The target is a bacterial gamma-butyrobetaine hydroxylase-like N-terminal domain-containing protein, possibly just one domain of it. The site is a patch of beta strands and adjoining loops, and the binder is a 124-residue nanobody. All structures and binding effects here are model predictions, so experiments could show something different.

Target sequence: MVLVKKKAKPEKIILSEDIYILWRDGHESHISYFDLRDACPCASCVDELSGEKTLDSNTIPKDIRPLKSEYVGNYALRVYWSDKHDTGIFHYKMLRDFEKST

Starting nanobody: EVQLLESGGGEVQPGGSLRLSCAASGFTFSDYVMSWYRQAPGKQREWVSIILPYGTGLYAESVKGRFTISRDNAKNTLYLQMSSLRAEDTAVYYCARIKENVFDVRFESAVDYWGQGTLVTVKP

A model of the two together, with the target as the first chain:
Amino acid sequence: MVLVKKKAKPEKIILSEDIYILWRDGHESHISYFDLRDACPCASCVDELSGEKTLDSNTIPKDIRPLKSEYVGNYALRVYWSDKHDTGIFHYKMLRDFEKST
Amino acid sequence: EVQLLESGGGEVQPGGSLRLSCAASGFTFSDYVMSWYRQAPGKQREWVSIILPYGTGLYAESVKGRFTISRDNAKNTLYLQMSSLRAEDTAVYYCARIKENVFDVRFESAVDYWGQGTLVTVKP
């Protein structure tokens, strides 16, 4: 089973050297800050008409890091990045499957 | 009232090992993310490691592979096993309890209670 939305809930999210997520089913995720920023799904980073990535990875600072994060309802994480990008809302499904989609 | 009491600090030669302990009281230890921070002379206090209630440890890059965080929930005790010690590891080491609902452990604002600290000196 690739993803069950009601089962893909985080138990704990820790920002340290990367983003660490302990999922309620015991699975653990480590996602680098650069990789998550590079995968931002917002309208500034992905063209709404074509669905293609418009964000140029070369514009992302190599030392990119979160300034803060917050829950969005019970389904997503919003990250405020050190490059002032703050429109990224990352659904838990995306975070759970992150390694498979990259 | 919450108390965190560190012990195990001392002098050690480069390449040596030490084990720090932190005795916790006044709260349900097994419910909390626990942490070690350190402060070298003239520097800001920096994060070293955290351990989740279930025992998963995360580490600052500078100590990864050399330090091991562990906990004994039955004894309300947090540990830091330090190996391959270097001069730059010289610091006061602090036991810390992480606030509930905090994401970012890189900053002291993540902490609601601190121990008094224990000094680790790695001799040149």
């Amino acid at each position: 089973m690739v993803l069950v939305k009601k089962k893909a809930k985080p138990e704990k999210i820790i920002l340290s050297e990367d983003i660490y997520i302990l999922w309620r089913d015991g699975h653990e995720s480590h996602i680098s800050y650069f990789d998550l920023r590079d995968a931002c799904p917002c309208a500034s980073c992905v063209d709404e008409l074509s669905g293609e990535k418009t964000l140029d990875s070369n514009t992302i600072p190599k030392d990119i890091r979160p300034l803060k994060s917050e829950y969005v309802g019970n389904y997503a994480l919003r990250v405020y990045w050190s490059d002032k990008h703050d429109t990224g809302i990352f659904h838990y499904k995306m975070l759970r499957d992150f390694e498979k989609s990259t | 009232e919450v108390q965190l009491l560190e012990s195990g600090g001392g002098e050690v030669q480069p390449g040596g090992s030490l084990r720090l302990s932190c005795a916790a009281s006044g709260f349900t230890f097994s419910d909390y993310v626990m942490s070690w921070y350190r402060q070298a002379p003239g520097k800001q206090r920096e994060w070293v490691s955290i351990i989740l209630p279930y025992g998963t440890g995360l580490y600052a890059e500078s100590v990864k592979g050399r330090f091991t965080i562990s906990r004994d929930n039955a004894k309300n005790t947090l540990y830091l096993q330090m190996s391959s010690l270097r001069a730059e590891d010289t610091a006061v080491y602090y036991c810390a309890r992480i606030k509930e609902n905090v994401f970012d452990v890189r900053f002291e604002s993540a902490v609601d209670y601190w121990g008094q600290g224990t000094l680790v000196t790695v001799k040149p």

Numbering runs sequentially along each chain, without an antibody scheme. At the start, the binder's CDR2 lays Ile50, Leu52, Tyr54 and Leu58 across target Ile14, Tyr20 and Leu22. In CDR3, Phe103 and Val105 form backbone hydrogen bonds with target Leu15. Each design is made from, and compared with, the best one so far, which I call the reference.

The first design changes tyrosine 54 to histidine, valine 102 to glycine and arginine 106 to glutamate, and is predicted to bind less well than the reference. Originally, Tyr54 rests on target Leu22, Val102 makes little contact, and Arg106 hydrogen-bonds to the backbone of target Pro66. Glutamate might seem a good partner for nearby target Arg65, but the variant has no reliable pose in which to check that.

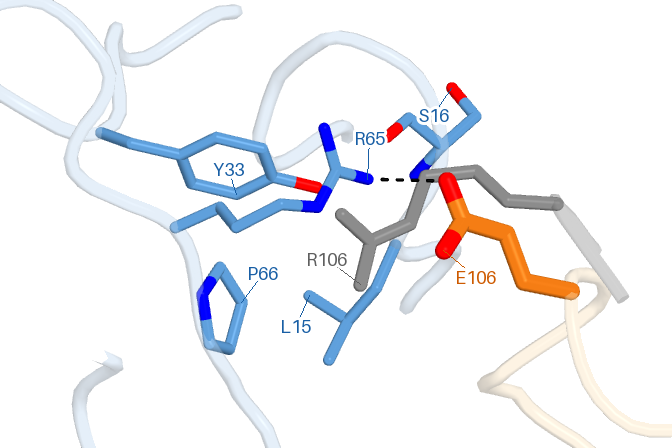
Arginine 106 to glutamate, with the old side chain in gray, the new one in orange, and target residues including Ser16, Arg65 and Pro66 in blue. Throughout, dashed lines are the polar contacts of just the one model drawn; the description keeps to bonds found in a majority of the models.

With leucine 58 to phenylalanine and valine 105 to tyrosine, the binder is expected to underperform the reference. Leu58 sits against target Ile14 and Tyr20, and Val105 against Ile14 and Ser16. Two aromatic rings may crowd that surface, although the variant cannot be placed with confidence.

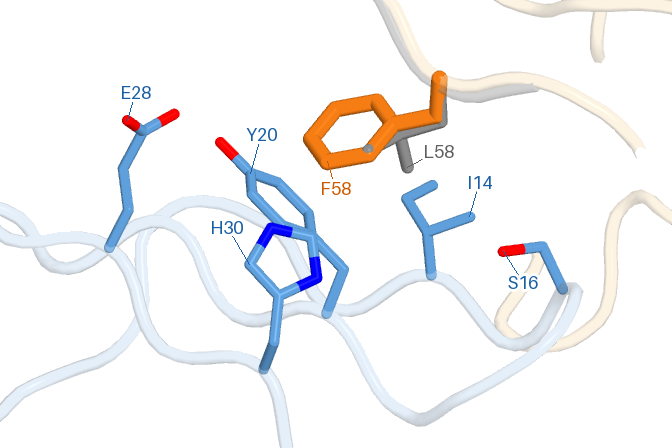
Leucine 58 to phenylalanine, overlaid on the reference pose near target Ile14 and Tyr20.

Valine 102 to tryptophan with arginine 106 to aspartate likely gives a far poorer binder, as modelled. A lightly engaged valine becomes very bulky, and the arginine that meets target Ser16 and Pro66 becomes short and acidic. No dependable pose emerges, and either change could be responsible.

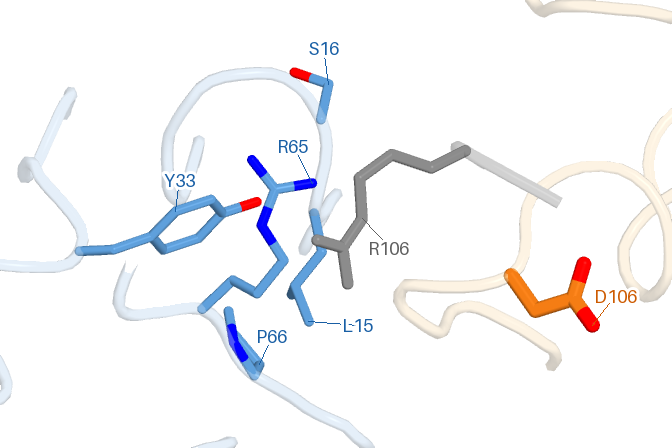
Arginine 106 to aspartate, overlaid on the reference pose near target Ser16, Arg65 and Pro66.

Predicted binding after phenylalanine 103 to tryptophan is about unchanged, so the reference stays. Both rings contact target Ile13, Ser69, Glu70, Tyr71 and Leu77. Tryptophan loses the packing against Leu15 but keeps the backbone hydrogen bond to it, which suggests that the larger ring fits without adding anything.

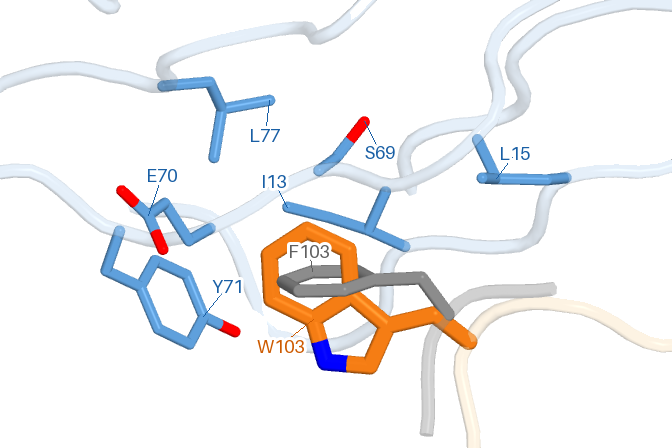
Phenylalanine 103 to tryptophan among target Ile13, Leu15, Tyr71 and Leu77.

Changing leucine 52 to glutamate, tyrosine 59 to isoleucine and arginine 106 to alanine is predicted to leave a far poorer binder. In the reference, Leu52 lies on target Tyr20 and Leu22, while Tyr59 only grazes Glu17. Burying a charge on that greasy patch is a plausible cost, as is losing the arginine, but there is no trustworthy pose to consult.

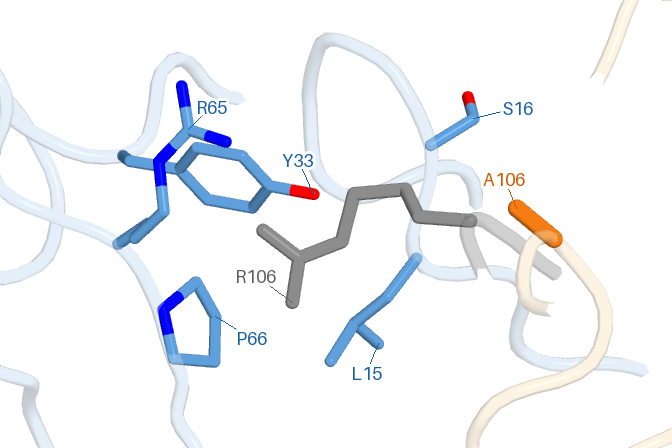
Arginine 106 to alanine, superimposed on the reference pose beside target Ser16, Arg65 and Pro66.

The binder with asparagine 101 to valine and arginine 106 to aspartate falls far short of the reference in predicted binding. Asn101 only brushes target Lys12, and the new contacts are too uncertain to read. Every design replacing Arg106 so far loses ground, hinting that it is useful despite the like charge of target Arg65, though it has never been changed alone.

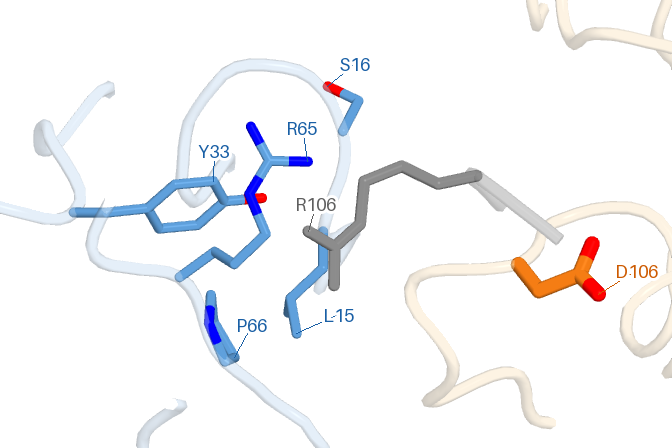
Arginine 106 to aspartate, superimposed on the reference pose with target Leu15, Ser16, Arg65 and Pro66.

Valine 33 to leucine with tyrosine 54 to asparagine likely makes a better binder, by prediction, and this becomes the reference. In CDR1, the longer Leu33 packs against target Lys12, which valine hardly reaches. Asn54 gives up tyrosine's packing on target Leu22 and only skims the surface. The gain could come from the added reach, from removing the ring, or from both.

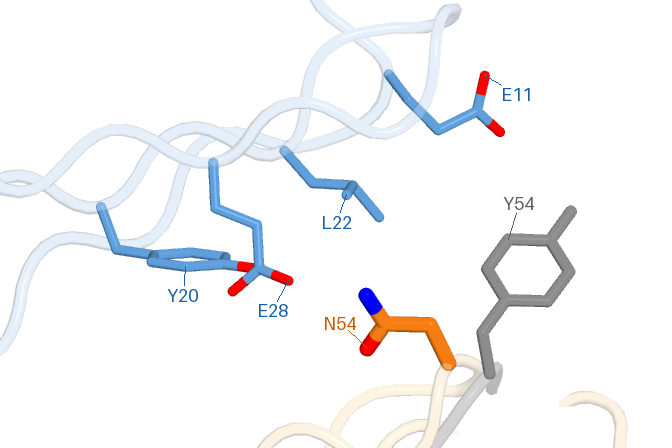
Tyrosine 54 to asparagine near target Glu11, Tyr20, Leu22 and Glu28.

Computed binding after threonine 56 to arginine, phenylalanine 103 to isoleucine and arginine 106 to glutamate is greatly reduced. That is despite two new salt bridges, from Arg56 to target Glu28 and from Glu106 to target Arg65. Against those, position 56 loses its packing on target Tyr20, Ile103 misses Ser69 and Leu77, and Glu106 approaches the like-charged Glu17. Exposed salt bridges often gain little over hydration, so they may not repay these costs.

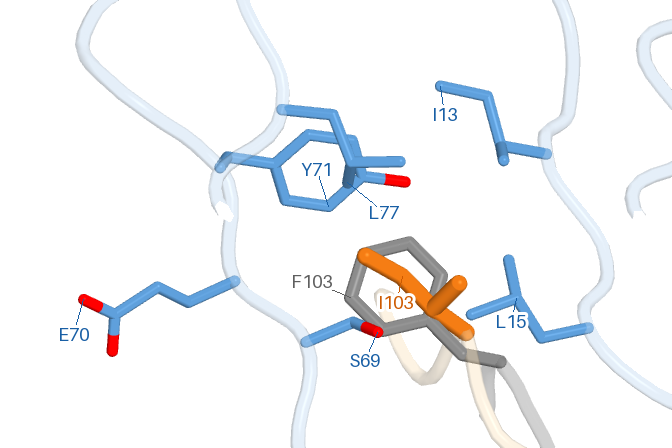
Phenylalanine 103 to isoleucine among target Ile13, Leu15, Ser69, Tyr71 and Leu77.

Threonine 56 to valine is predicted to leave binding about where it is, and is not kept. The two side chains have similar shapes and both rest on target Tyr20, so the hydroxyl appears dispensable in this background.

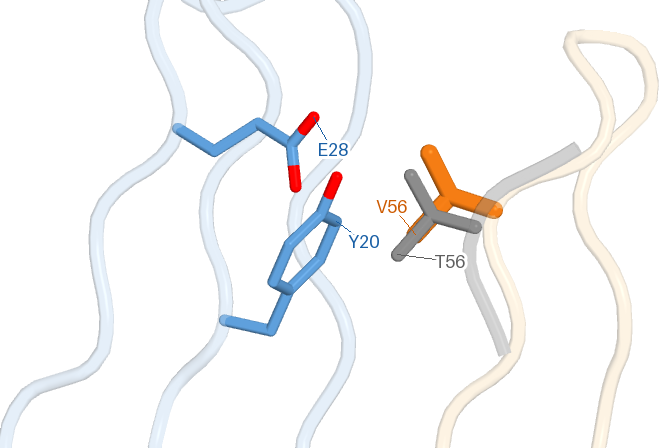
Threonine 56 to valine beside target Tyr20 and Glu28.

The design with leucine 33 to valine and leucine 58 to isoleucine is expected to underperform the reference. Val33 withdraws from target Lys12, although binder Leu52 picks up contact there. Ile58 still meets target Ile14 and Tyr20. The result fits a benefit from leucine's length at 33, but the different branching at 58 could also matter.

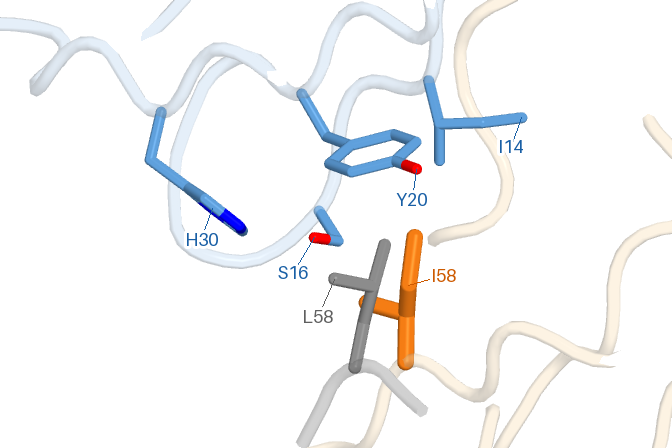
Leucine 58 to isoleucine near target Ile14, Ser16, Tyr20 and His30.

Phenylalanine 103 to alanine likely yields a better binder, as modelled, and is carried forward. Alanine retains contact with target Ile13 and the backbone hydrogen bond to Leu15, while giving up packing on Leu15, Ser69, Glu70, Tyr71 and Leu77. Those losses don't explain an improvement. Perhaps the small residue lets the loop settle more comfortably, but the credit belongs to this single change whatever the mechanism.

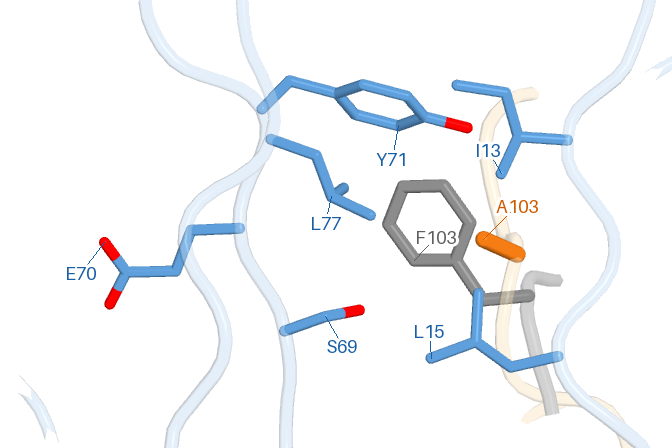
Phenylalanine 103 to alanine with target Ile13, Leu15, Ser69, Glu70, Tyr71 and Leu77.

Predicted binding after aspartate 104 to valine is roughly unchanged, and the reference stands. Valine keeps the contact with target Leu15 and adds Lys68. Meanwhile, in CDR2, Thr56 trades its hydrogen bond to target Glu28 for packing on Tyr20, and Leu52 and Asn54 lose the contacts they now have in the reference with target Ile14 and Leu22, respectively. The gains and losses may simply cancel.

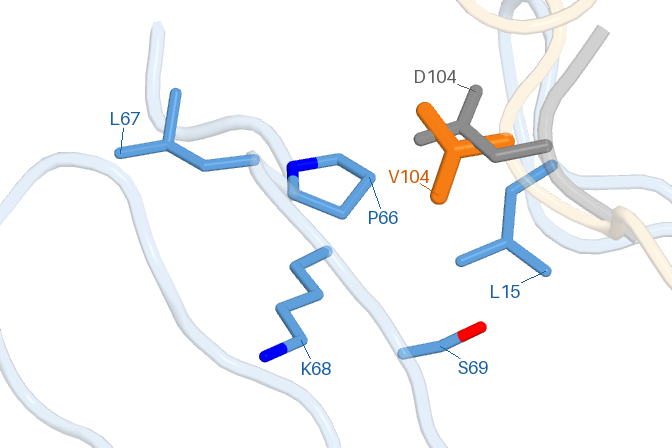
Aspartate 104 to valine near target Leu15, Pro66 and Lys68.

Changing asparagine 54 to isoleucine, leucine 58 to tryptophan and valine 105 to tyrosine is predicted to leave a much poorer binder. Asn54 touches target Leu22 in the reference, while Leu58 and Val105 share target Ile14. The variant finds no convincing pose. As with the earlier aromatic pair at 58 and 105, crowding is a reasonable guess, with neither position singled out.

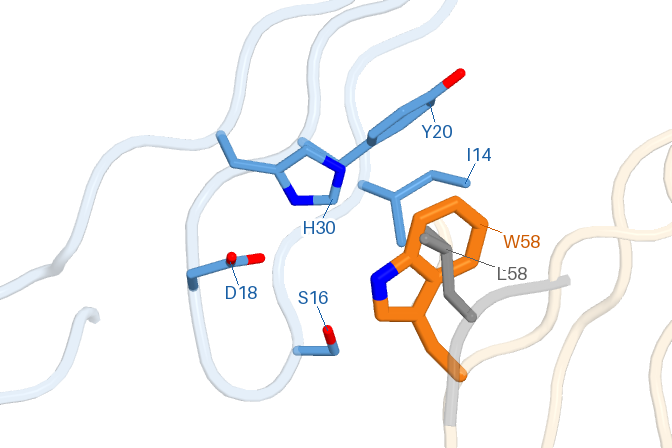
Leucine 58 to tryptophan, laid onto the reference pose near target Ile14, Tyr20 and His30.

The binder with asparagine 54 to arginine, aspartate 104 to valine and phenylalanine 107 to tyrosine is predicted to outbind the reference, and replaces it. Position 54 exchanges packing on target Leu22 for a salt bridge with Glu11. Val104 again adds target Lys68, and Tyr107 settles against Leu67, which phenylalanine scarcely touches. Elsewhere, Leu33 shifts from target Lys12 to Ile14, Leu52 gains target Leu22 and Val102 gains Ser69, while Thr56 loses its bond to target Glu28 and Ala103 leaves Ile13. Since Val104 alone is neutral, the benefit probably involves Arg54, Tyr107 or the combination.

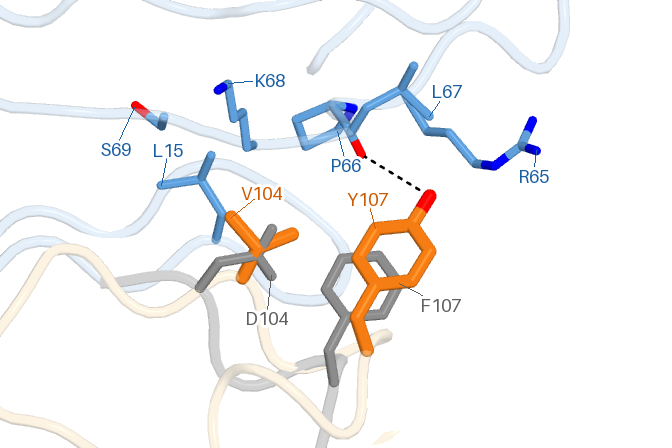
Aspartate 104 to valine and phenylalanine 107 to tyrosine, with target Leu15, Leu67 and Lys68.

Alanine 103 to phenylalanine is likely on par with the reference in modelled binding, so alanine stays. The ring regains target Ile13, Ser69, Glu70, Tyr71 and Leu77, but binder Val102 loses Ser69 and Glu70, among other shifts. The two neighbours seem to compete for one surface, and alanine's earlier advantage apparently depends on the surrounding sequence.

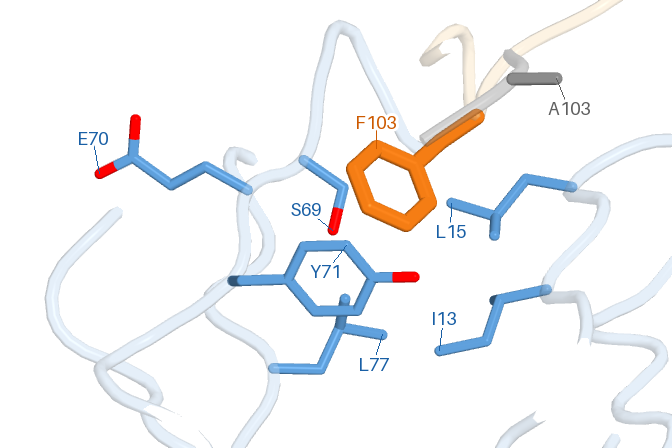
Alanine 103 to phenylalanine among target Ile13, Ser69, Glu70, Tyr71 and Leu77.

Computed binding after valine 102 to glycine and tyrosine 107 to glycine is reduced, and neither is kept. Gly102 makes backbone hydrogen bonds to target Ile13, Ser69 and Tyr71, but valine's packing on Ser69, Glu70, Tyr71 and Leu77 disappears. Gly107 lets go of target Leu67 and holds no stable contact. Lost packing and a floppier loop plausibly outweigh the new bonds.

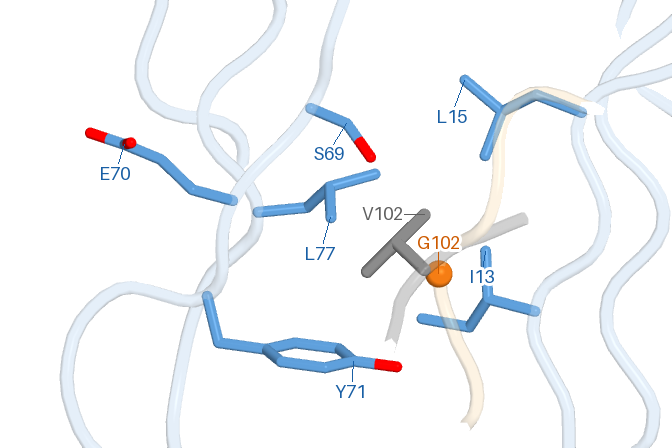
Valine 102 to glycine near target Ile13, Ser69, Tyr71 and Leu77.

The best design overall carries valine 33 to leucine, tyrosine 54 to arginine, phenylalanine 103 to alanine, aspartate 104 to valine and phenylalanine 107 to tyrosine. It is predicted to bind far better than the start, with moderate confidence in the modelled interface.

Final nanobody: EVQLLESGGGEVQPGGSLRLSCAASGFTFSDYLMSWYRQAPGKQREWVSIILPRGTGLYAESVKGRFTISRDNAKNTLYLQMSSLRAEDTAVYYCARIKENVAVVRYESAVDYWGQGTLVTVKP

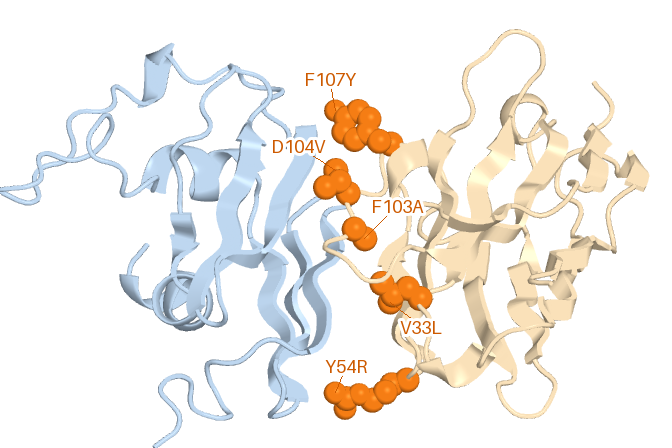
The final complex, with the target pale blue, the binder pale orange and side chains that differ from the start as orange spheres.

For this target, the predictions favor a CDR3 whose backbone pairs with target Leu15 through positions 103 and 105, flanked by largely hydrophobic packing. On one side, binder Val102 covers target Ser69 through Tyr71 and Leu77, Val104 meets Leu15 and Lys68, and Tyr107 rests on Leu67. Position 103 needs no large side chain, since alanine matches or beats phenylalanine. On the other side, medium aliphatic residues at binder positions 33, 50, 52 and 58 suit the patch around target Ile14, Tyr20 and Leu22. At its edge, arginine at 54 can reach target Glu11, and 56 accepts threonine or valine.

The predictions disfavor aromatic residues at 58 and 105 together, an acid at 52, glycines at 102 and 107, and replacing Arg106 with an acid or alanine. All of those warnings come from designs with several changes, so they apply most firmly to the combinations tried. Extra contacts or an attractive charge pair are not enough by themselves to improve predicted binding here.